The surface that this nanobody covers on its target, mitochondrial Rho GTPase 1-A-like from Percomorphaceae, is built from several helices and the loops adjoining them. The target sequence used here may represent just one domain of that protein.

Target sequence: PQLTCVSFLLQLKLSCIKALTRIFKITDLDNDGILNDNELNFFQRTCFNTPLAPQALEDVKNVVRRNMADGVKDNGLTLKGFLFLHTLFIQRGRHETTWTVLRRFGYDDDLELTQEYLFPM

Starting nanobody: QVQLQESGGGLVQAGGSLRLSCAASGYTVSNYETGWYRQAPGKEREFVAAIFYEGYTNYADSVKGRFTISRDNAKNTVYLQMNSLKPEDTAVYYCAAPAGLEVEYPYWGQGTQVTVSS

Structure prediction before any mutation:
Amino acid sequence: PQLTCVSFLLQLKLSCIKALTRIFKITDLDNDGILNDNELNFFQRTCFNTPLAPQALEDVKNVVRRNMADGVKDNGLTLKGFLFLHTLFIQRGRHETTWTVLRRFGYDDDLELTQEYLFPM
Amino acid sequence: QVQLQESGGGLVQAGGSLRLSCAASGYTVSNYETGWYRQAPGKEREFVAAIFYEGYTNYADSVKGRFTISRDNAKNTVYLQMNSLKPEDTAVYYCAAPAGLEVEYPYWGQGTQVTVSS
């Protein structure tokens, strides 16, 4: 799984960027290109079964803001910010965070959508 | 609530071995990642190893081949087997619960001291 999403230099591969972009667009419920606080909290609960505390949410935005000029807009996370955050997790050895997200949205170890996800009964 | 409790640290001679344990509650170790981190005096906390919910593992380069992360799902416990210990492995070792989007490590144990004497 690590090699499918992440290059040898600990950067996101195109297939992983494509998957995370799809996930961003699904999460962006109002289709404004920005994940607001409510969308991020819903995303957190959906993927990790825990709430995102208000201070933790602000810390995410501050880290992204300091490191990616276009990563935060209108007090929410842009696609660039979302991708940067996952790159940061990978580089800090937190591959598990990104793969939890991918699997929750139906991706297998080869970044293909599973049959169970595509054809739920 | 997520709670983590490390144990198994101690004083050991270089070349020796220790096994650390991380007893978890508030989440299921078979369904989420669990990681080990360490912090030496005067240094920043650094990644050591993680186990993913399919059971595959990732290690920092400095510990590959010497450390093995594993888990016991029945006891909801994650282990770090540390072999061929070196003085530079001396640190407080922490386990961390599954990370969501939090950029700070979200849940930590109290830490267990590992001291490797030459």
């Amino acid at each position: 799984p690590q090699l499918t999403c992440v290059s040898f230099l600990l950067q996101l591969k195109l297939s992983c960027i494509k998957a995370l972009t799809r996930i961003f667009k699904i999460t962006d419920l109002d289709n404004d290109g920005i994940l607001n606080d409510n969308e991020l909290n819903f995303f957190q609960r959906t993927c990790f079964n825990t709430p995102l505390a208000p201070q933790a949410l602000e810390d995410v935005k501050n880290v992204v803001r300091r490191n990616m000029a276009d990563g935060v807009k209108d007090n929410g996370l842009t696609l660039k910010g979302f991708l940067f955050l996952h790159t940061l997790f990978i580089q800090r050895g937190r591959h598990e965070t990104t793969w939890t997200v991918l699997r929750r949205f139906g991706y297998d170890d080869d970044l293909e959508l599973t049959q169970e996800y595509l054809f739920p009964m | 609530q997520v709670q983590l409790q490390e144990s198994g640290g101690g004083l050991v001679q270089a070349g020796g071995s220790l096994r650390l344990s991380c007893a978890a509650s508030g989440y299921t170790v078979s369904n989420y990642e669990t990681g080990w981190y360490r912090q030496a005096p005067g240094k920043e906390r650094e990644f050591v190893a993680a186990i993913f919910y399919e059971g595959y593992t990732n290690y920092a380069d400095s510990v590959k081949g010497r450390f093995t992360i594993s888990r016991d799902n029945a006891k909801n416990t994650v282990y770090l087997q540390m072999n061929s210990l070196k003085p530079e492995d001396t640190a407080v070792y922490y386990c961390a619960a599954p990370a969501g989007l939090e950029v700070e490590y979200p849940y930590w144990g109290q830490g267990t001291q590992v001291t490797v004497s030459s």

All structures and binding outcomes described here came from computational prediction, and none was measured. Each mutant was compared with its parent, the best design up to that point. Mutations are always in the nanobody, and numbering runs sequentially along each chain, without an antibody numbering scheme. The first parent, the starting nanobody, could not be placed on the target with confidence.

## Mutant 1: Y56F, N58L

The CDR2 pair Y56F and N58L was predicted to be deleterious. Both mutations removed hydrogen-bonding groups and made the loop more hydrophobic. Neither parent nor mutant had a reliable binding mode, so no contact explained the result.

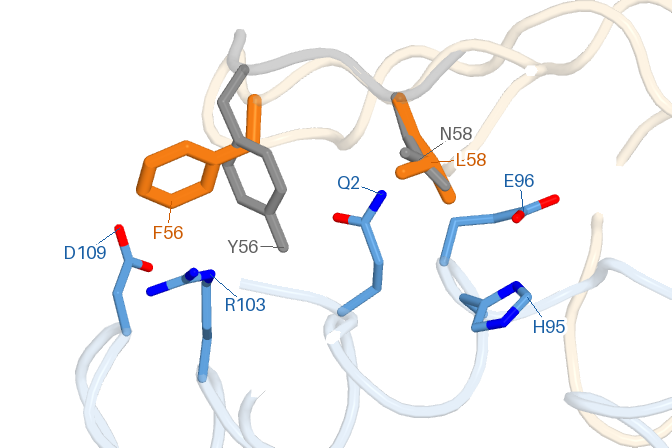
Close-up of N58L and Y56F near target His95, Glu96 and Arg103, with the old binder overlaid on the new pose, old side chains in gray, new ones in orange and target residues in blue. In every panel, a dashed line is a polar contact in that particular model; the discussion ignores those that don't recur across predictions.

## Mutant 2: Y32M, E33T, F52I, V103W

Combining Y32M, E33T, F52I and V103W gave a poorer predicted binder. CDR1 lost a ring and a charge, CDR2 lost a ring, and CDR3 gained a bulky indole. The placement stayed uncertain.

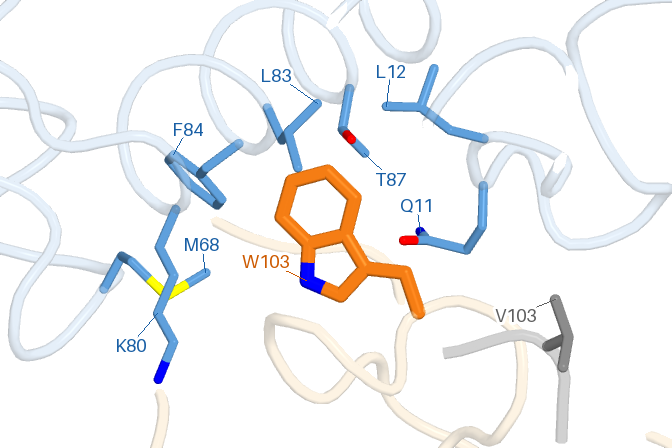
V103W near target Met68, Leu83 and Phe84, with the old binder overlaid on the new pose.

## Mutant 3: Y32I, G100Y

With Y32I and G100Y, the modelled interface deteriorated. Replacing glycine adds bulk and restricts the backbone, which might have mattered in CDR3, but there were no dependable contacts to check that against.

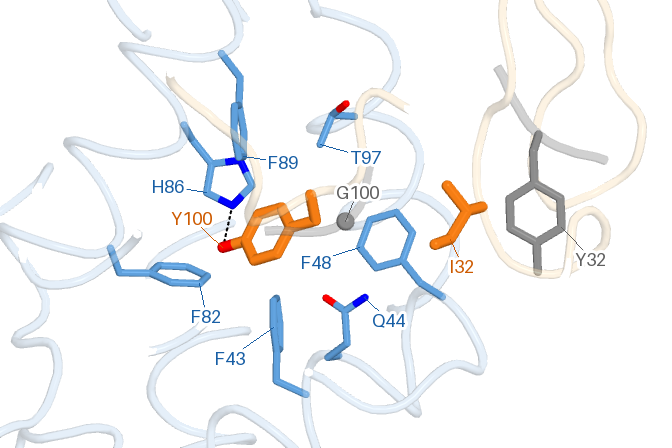
G100Y and Y32I with target Phe43, Gln44, Phe48 and Phe89.

## Mutant 4: E33N, N58K

E33N with N58K was predicted to be deleterious. Removing an acid from CDR1 and adding a base to CDR2 made the nanobody more positive, without settling it on any site.

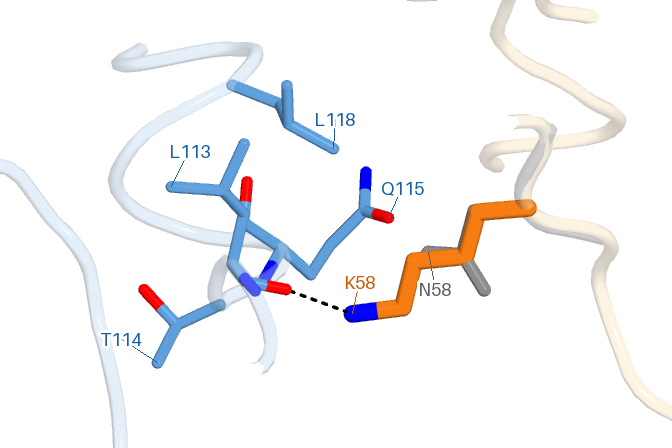
N58K near target Leu113, Gln115 and Leu118, with the old binder superposed on the new pose.

## Mutant 5: Y32N, E54T, G100I, E104H

The mutant carrying Y32N, E54T, G100I and E104H was a poorer predicted binder. It gave up two acids, an aromatic ring and the flexible CDR3 glycine. No convincing complex formed, and the effects could not be separated.

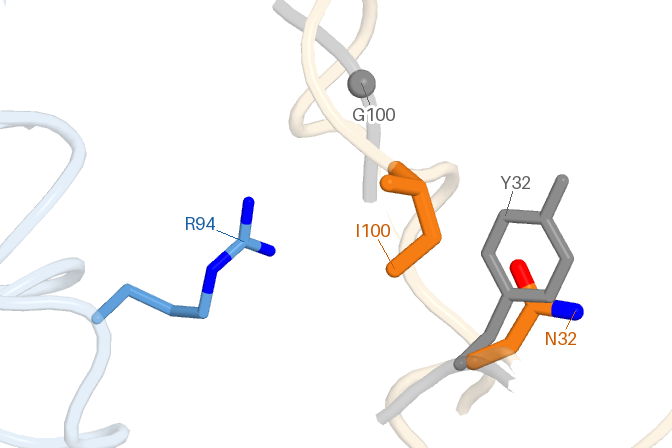
G100I and Y32N with target Arg94, the old binder overlaid on the new pose.

## Mutant 6: F52D, Y53S, G100T, L101V

When F52D, Y53S, G100T and L101V were made together, the modelled interface deteriorated. CDR2 traded two rings for short polar groups, and CDR3 took on adjacent β-branched residues. Lost packing surface was a possible cause, though the docking was too uncertain to show it.

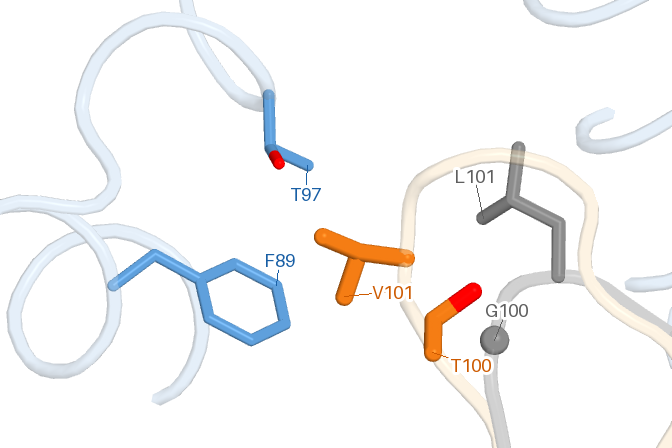
L101V and G100T with target Phe89 and Thr97, the old binder superposed on the new pose.

## Mutant 7: L101D

L101D on its own was predicted to be deleterious. It put a carboxylate, which is costly to bury, in place of a hydrophobic CDR3 side chain. The loss belonged to this mutation, but its structural cause remained unresolved.

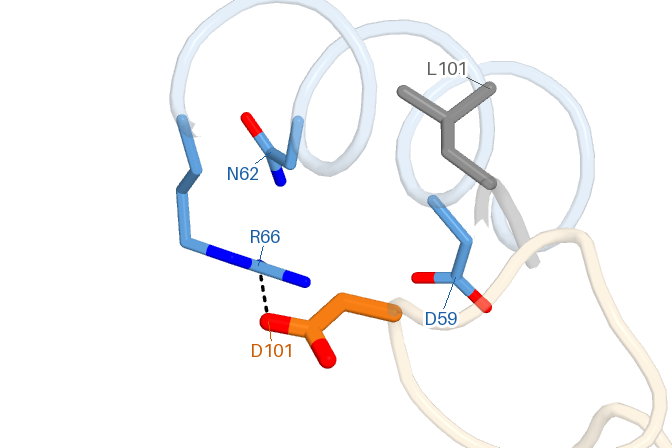
L101D near target Asp59, Asn62 and Arg66, with the old binder overlaid on the new pose.

## Mutant 8: Y53Q, E54Q, L101T, V103L

Y53Q, E54Q, L101T and V103L together produced a poorer predicted binder. Positions 53, 54 and 101 all became polar and neutral, while 103 grew slightly. Once more, no trustworthy interface emerged.

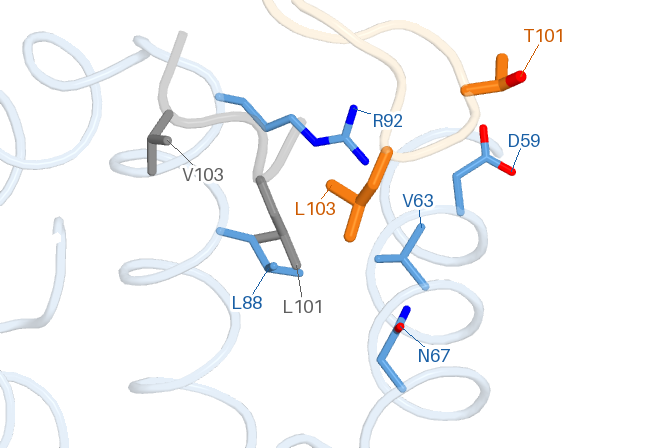
V103L and L101T near target Val63, Leu88 and Arg92, with the old binder superposed on the new pose.

## Mutant 9: Y53W, L101W, E102N, V103L

The set Y53W, L101W, E102N and V103L was predicted to be deleterious. Two tryptophans and a leucine offered more hydrophobic surface, but the extra bulk did not anchor the nanobody in a defined position.

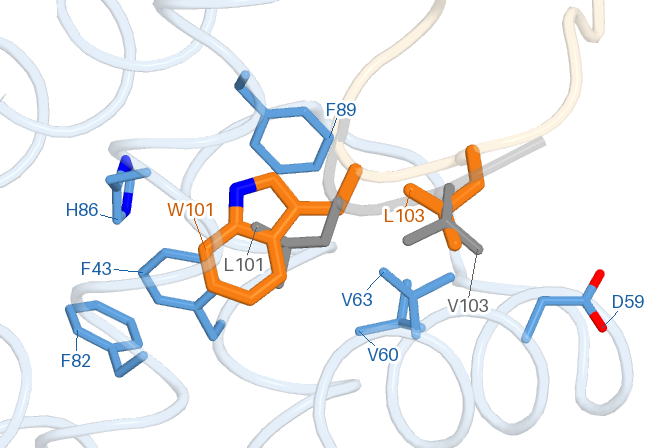
L101W and V103L with target Phe43, Val60, Val63 and Phe89.

## Mutant 10: Y53F, V103I

Y53F with V103I was predicted to be about neutral, and the parent was retained. Both were conservative changes, removing a hydroxyl in CDR2 and adding a carbon in CDR3. The binding mode remained undetermined.

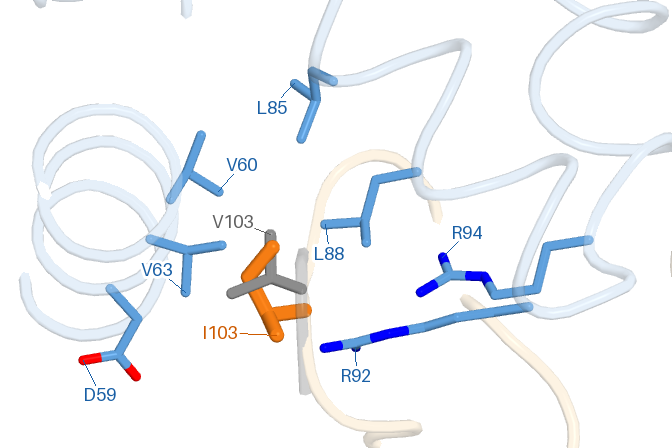
V103I with target Val60, Val63, Leu85 and Leu88.

## Mutant 11: E33N, E54D

After E33N and E54D, the modelled interface deteriorated. One acid was neutralized and the other shortened. E33N had now appeared in two unfavorable mutants, but never alone and never with contacts reliable enough to interpret.

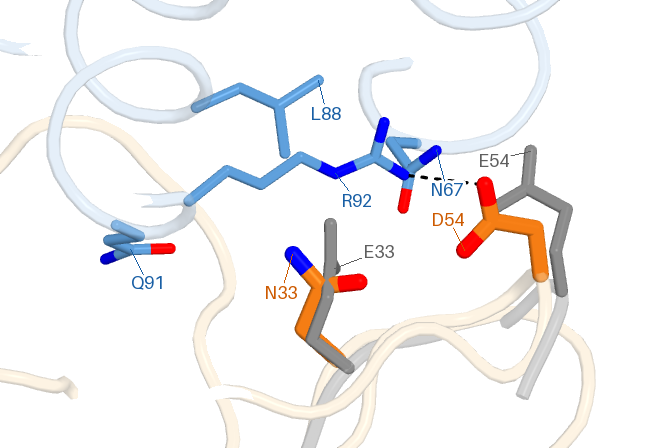
E33N and E54D near target Asn67, Gln91 and Arg92, with the old binder overlaid on the new pose.

## Mutant 12: Y32V, L101Q

Y32V plus L101Q made a poorer predicted binder, again without a secure placement. Every mutant that replaced Tyr32 or Leu101 had so far fared worse than the starting nanobody, although only L101D isolated either position.

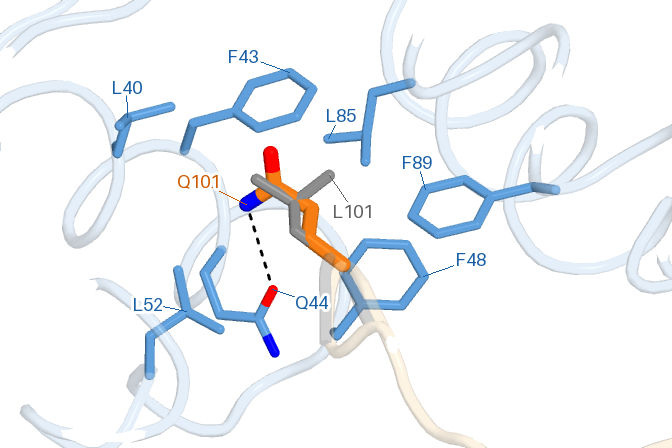
L101Q with target Phe43, Gln44, Leu52 and Leu85.

## Mutant 13: Y53L, E54Y, Y56F, P98Y

With Y53L, E54Y, Y56F and P98Y, the modelled interface improved, and this mutant became the parent. For the first time the nanobody took up a well-defined position. In CDR2, Leu53 packed against target Phe48 and Thr100, Tyr54 against target Thr100 and Arg103, and Phe56 against target Glu96 and Arg103. At the base of CDR3, Tyr98 lay against target Arg94.

Aromatic rings can rest on the aliphatic stems and guanidinium groups of arginines, which may be why this set suited the surface. Replacing Pro98 also freed the backbone. No single mutation could take the credit, and Y56F had already been part of an unfavorable pair.

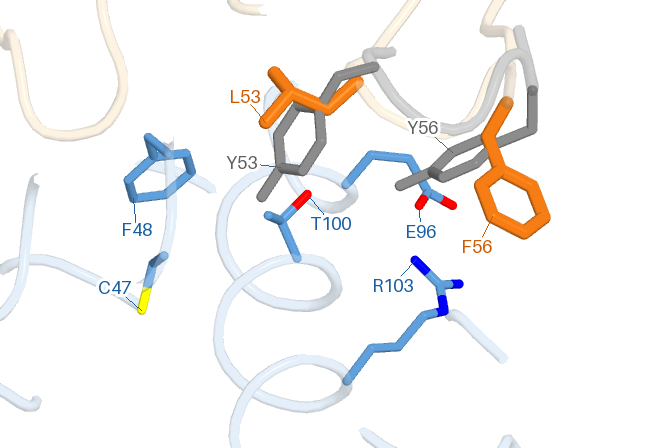
Y53L and Y56F with target Phe48, Glu96, Thr100 and Arg103, the old binder superposed on the new pose.

## Mutant 14: F56R, V103I

F56R together with V103I was predicted to be beneficial, and both were carried forward. Arg56 kept the phenylalanine's packing against target Glu96 and Arg103 and added salt bridges to target Glu96 and Asp109, at the price of bringing its charge close to Arg103.

In CDR3, Val103 had touched target Asp59, Val60 and Val63. Ile103 kept the valines and reached target Leu85, Leu88 and Phe89, preserving its backbone hydrogen bond to target Arg92. Both it and the nanobody's Glu104 lost contact with Asp59. Better charge pairing and a fuller hydrophobic patch were each plausible contributors. V103I had been part of a neutral pair earlier, so any benefit probably depended on the rest of the design.

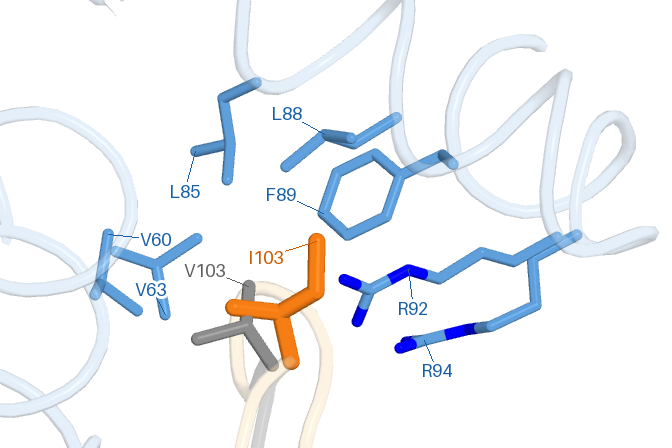
V103I among target Val60, Val63, Leu85, Leu88 and Phe89.

## Mutant 15: F52M, I103V

F52M with the reversion I103V gave a poorer predicted binder. Phe52 had packed against target Arg94 and Glu96, whereas Met52 held only Glu96. Val103 withdrew from target Leu85, Leu88 and Phe89 and returned to its earlier contacts with Asp59, Val60 and Val63.

Elsewhere, the nanobody's Leu101 gained target Leu52, but its Glu33, Glu104 and Tyr105 lost their packing on target Thr97, Val63 and Asp59, respectively. The result fitted a preference for isoleucine at 103, though losing the ring at 52 could equally have been responsible.

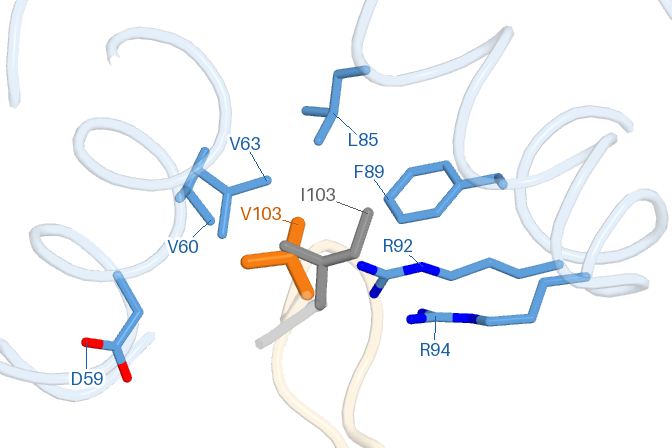
I103V with target Asp59, Val60, Val63, Leu85 and Phe89.

## Mutant 16: E102Q

The single CDR3 mutation E102Q was predicted to be beneficial and gave the next parent. Glu102 had packed against target Ala56 and made a backbone hydrogen bond to target Arg94. Gln102 kept only the hydrogen bond, while neighboring Ile103 lost its contact with target Val60 and its backbone hydrogen bond to target Arg92.

These contacts did not explain the gain. One possibility is that a neutral amide is easier to shield from water than a carboxylate with no salt bridge to compensate it.

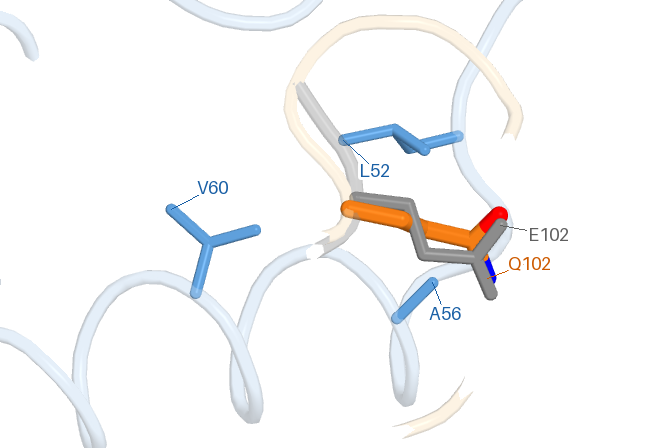
E102Q beside target Leu52, Ala56 and Val60.

## Mutant 17: Y54E, R56Y

On introducing Y54E and R56Y, the modelled interface deteriorated. These restored the starting residues at both positions. Glu54 formed a salt bridge with target Arg104 but gave up the tyrosine's packing on target Thr100. Tyr56 packed against target Glu96 and Arg103, relieving the like-charge approach to Arg103 but forfeiting the salt bridge to Glu96.

The new ion pair apparently did not repay what was lost, although the cost could not be divided between the two mutations.

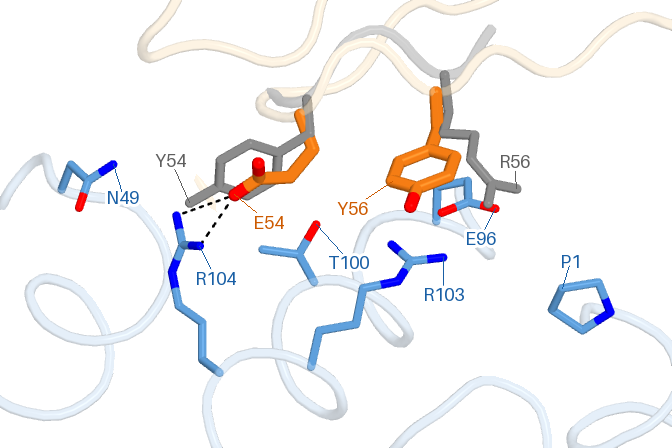
R56Y and Y54E with target Glu96, Thr100, Arg103 and Arg104.

## Mutant 18: L53Y, Y98A

L53Y and Y98A yielded a better predicted binder, which replaced the parent. By this stage Leu53 touched only target Phe48, whereas the restored tyrosine spanned Phe48, Thr97 and Thr100. Ala98 only grazed target Arg94, against which Tyr98 had packed.

The surroundings shifted too. The nanobody's Glu33 lost its hydrogen bond and packing with target Thr97 and came to lie against Arg94, while Gly100 lost its backbone hydrogen bond to that arginine. In CDR3, Ala99 gained target Thr50 and Leu101 gained target Leu85. The broader ring at 53 probably filled its site better, and the smaller residue at 98 may have let the loops settle, but neither was tested alone.

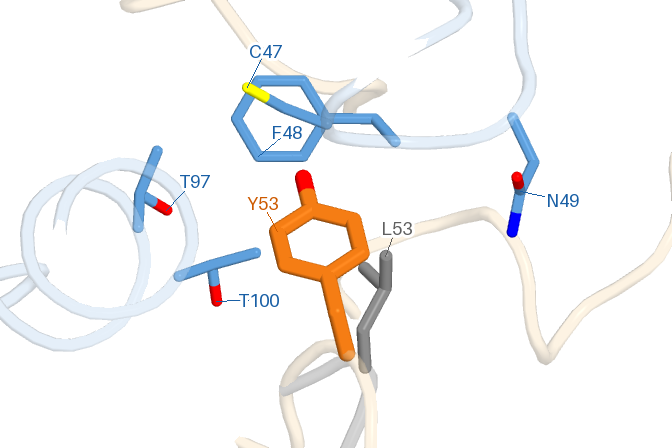
L53Y with target Phe48, Thr97 and Thr100.

## Mutant 19: Y32T, Y53K

Y32T with Y53K was predicted to be strongly deleterious. Tyr32 had packed against target Thr50, and Thr32 made no lasting contact. Lys53 still touched target Phe48 but lost Thr97 and Thr100.

The nanobody's Glu33 and Gly100 regained their hydrogen bonds to target Thr97 and Arg94. Leu101 exchanged target Leu85 for Phe89, and Ala99 left target Thr50. The large loss probably reflected the removal of aromatic packing, perhaps compounded by placing a charge against a phenylalanine. The recovered hydrogen bonds evidently could not offset it.

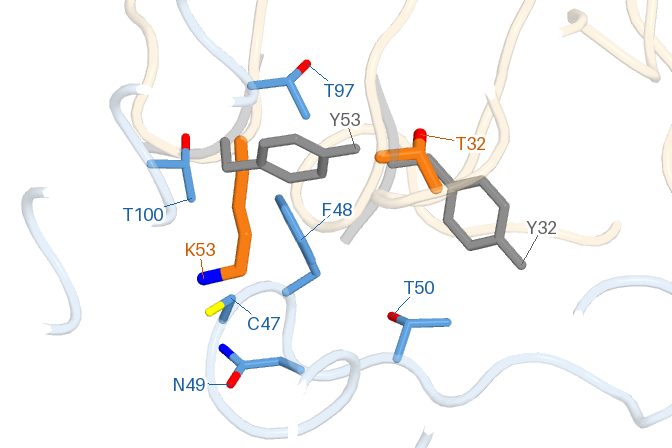
Y53K and Y32T with target Phe48, Thr50, Thr97 and Thr100.

## The final design

The best design was mutant 18, a far better predicted binder than the starting nanobody, with a confidently modelled interface. It differed from the start by E54Y, Y56R, P98A, E102Q and V103I.

Final nanobody: QVQLQESGGGLVQAGGSLRLSCAASGYTVSNYETGWYRQAPGKEREFVAAIFYYGRTNYADSVKGRFTISRDNAKNTVYLQMNSLKPEDTAVYYCAAAAGLQIEYPYWGQGTQVTVSS

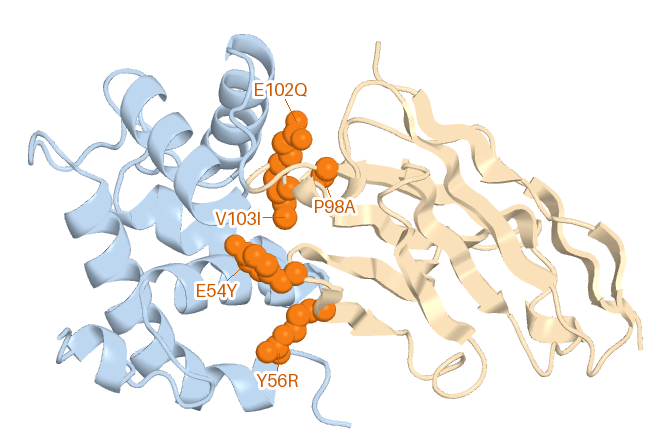
The whole final complex, with the target in pale blue, the nanobody in pale orange and the side chains that differ from the start as orange spheres.

## What the target wants from a binder

The predictions favored aliphatic CDR3 side chains on the target's hydrophobic patch. In the final model, Leu101 lay against target Phe43 and Leu85, and Ile103 against target Val63, Leu85, Leu88, Phe89 and Arg92. Between them, neutral glutamine was preferred to glutamate at 102, where it touched target Leu52. This was the only gain traced to a single mutation. The backbone of this stretch also contributed, with hydrogen bonds from 101 to target Gln44 and from 102 and 103 to target Arg94.

Around Arg94 and the neighboring surface, the models favored aromatic rings. The nanobody's Phe52 and Tyr105 packed on that arginine, Tyr53 covered target Phe48, Thr97 and Thr100, and Tyr32 met target Thr50. Polar residues completed the interface. Glu33 and Glu104 formed salt bridges with target Arg94 and Arg66, and Asn58 hydrogen-bonded to the backbone of target Gly93. Tyr54, Arg56 and Ala98 belonged to the favored combination, although Arg56 ended up packing on target Glu96 without its earlier salt bridge and still close to Arg103.

The predictions argued against an acid at 101 or 102. More tentatively, because the mutations came in pairs, they disfavored shrinking Ile103, giving up the rings at 32, 52 and 53, and returning 54 and 56 to their starting residues. On this surface they generally rewarded well-fitted packing, and a new salt bridge or hydrogen bond did not appear to make up for losing it.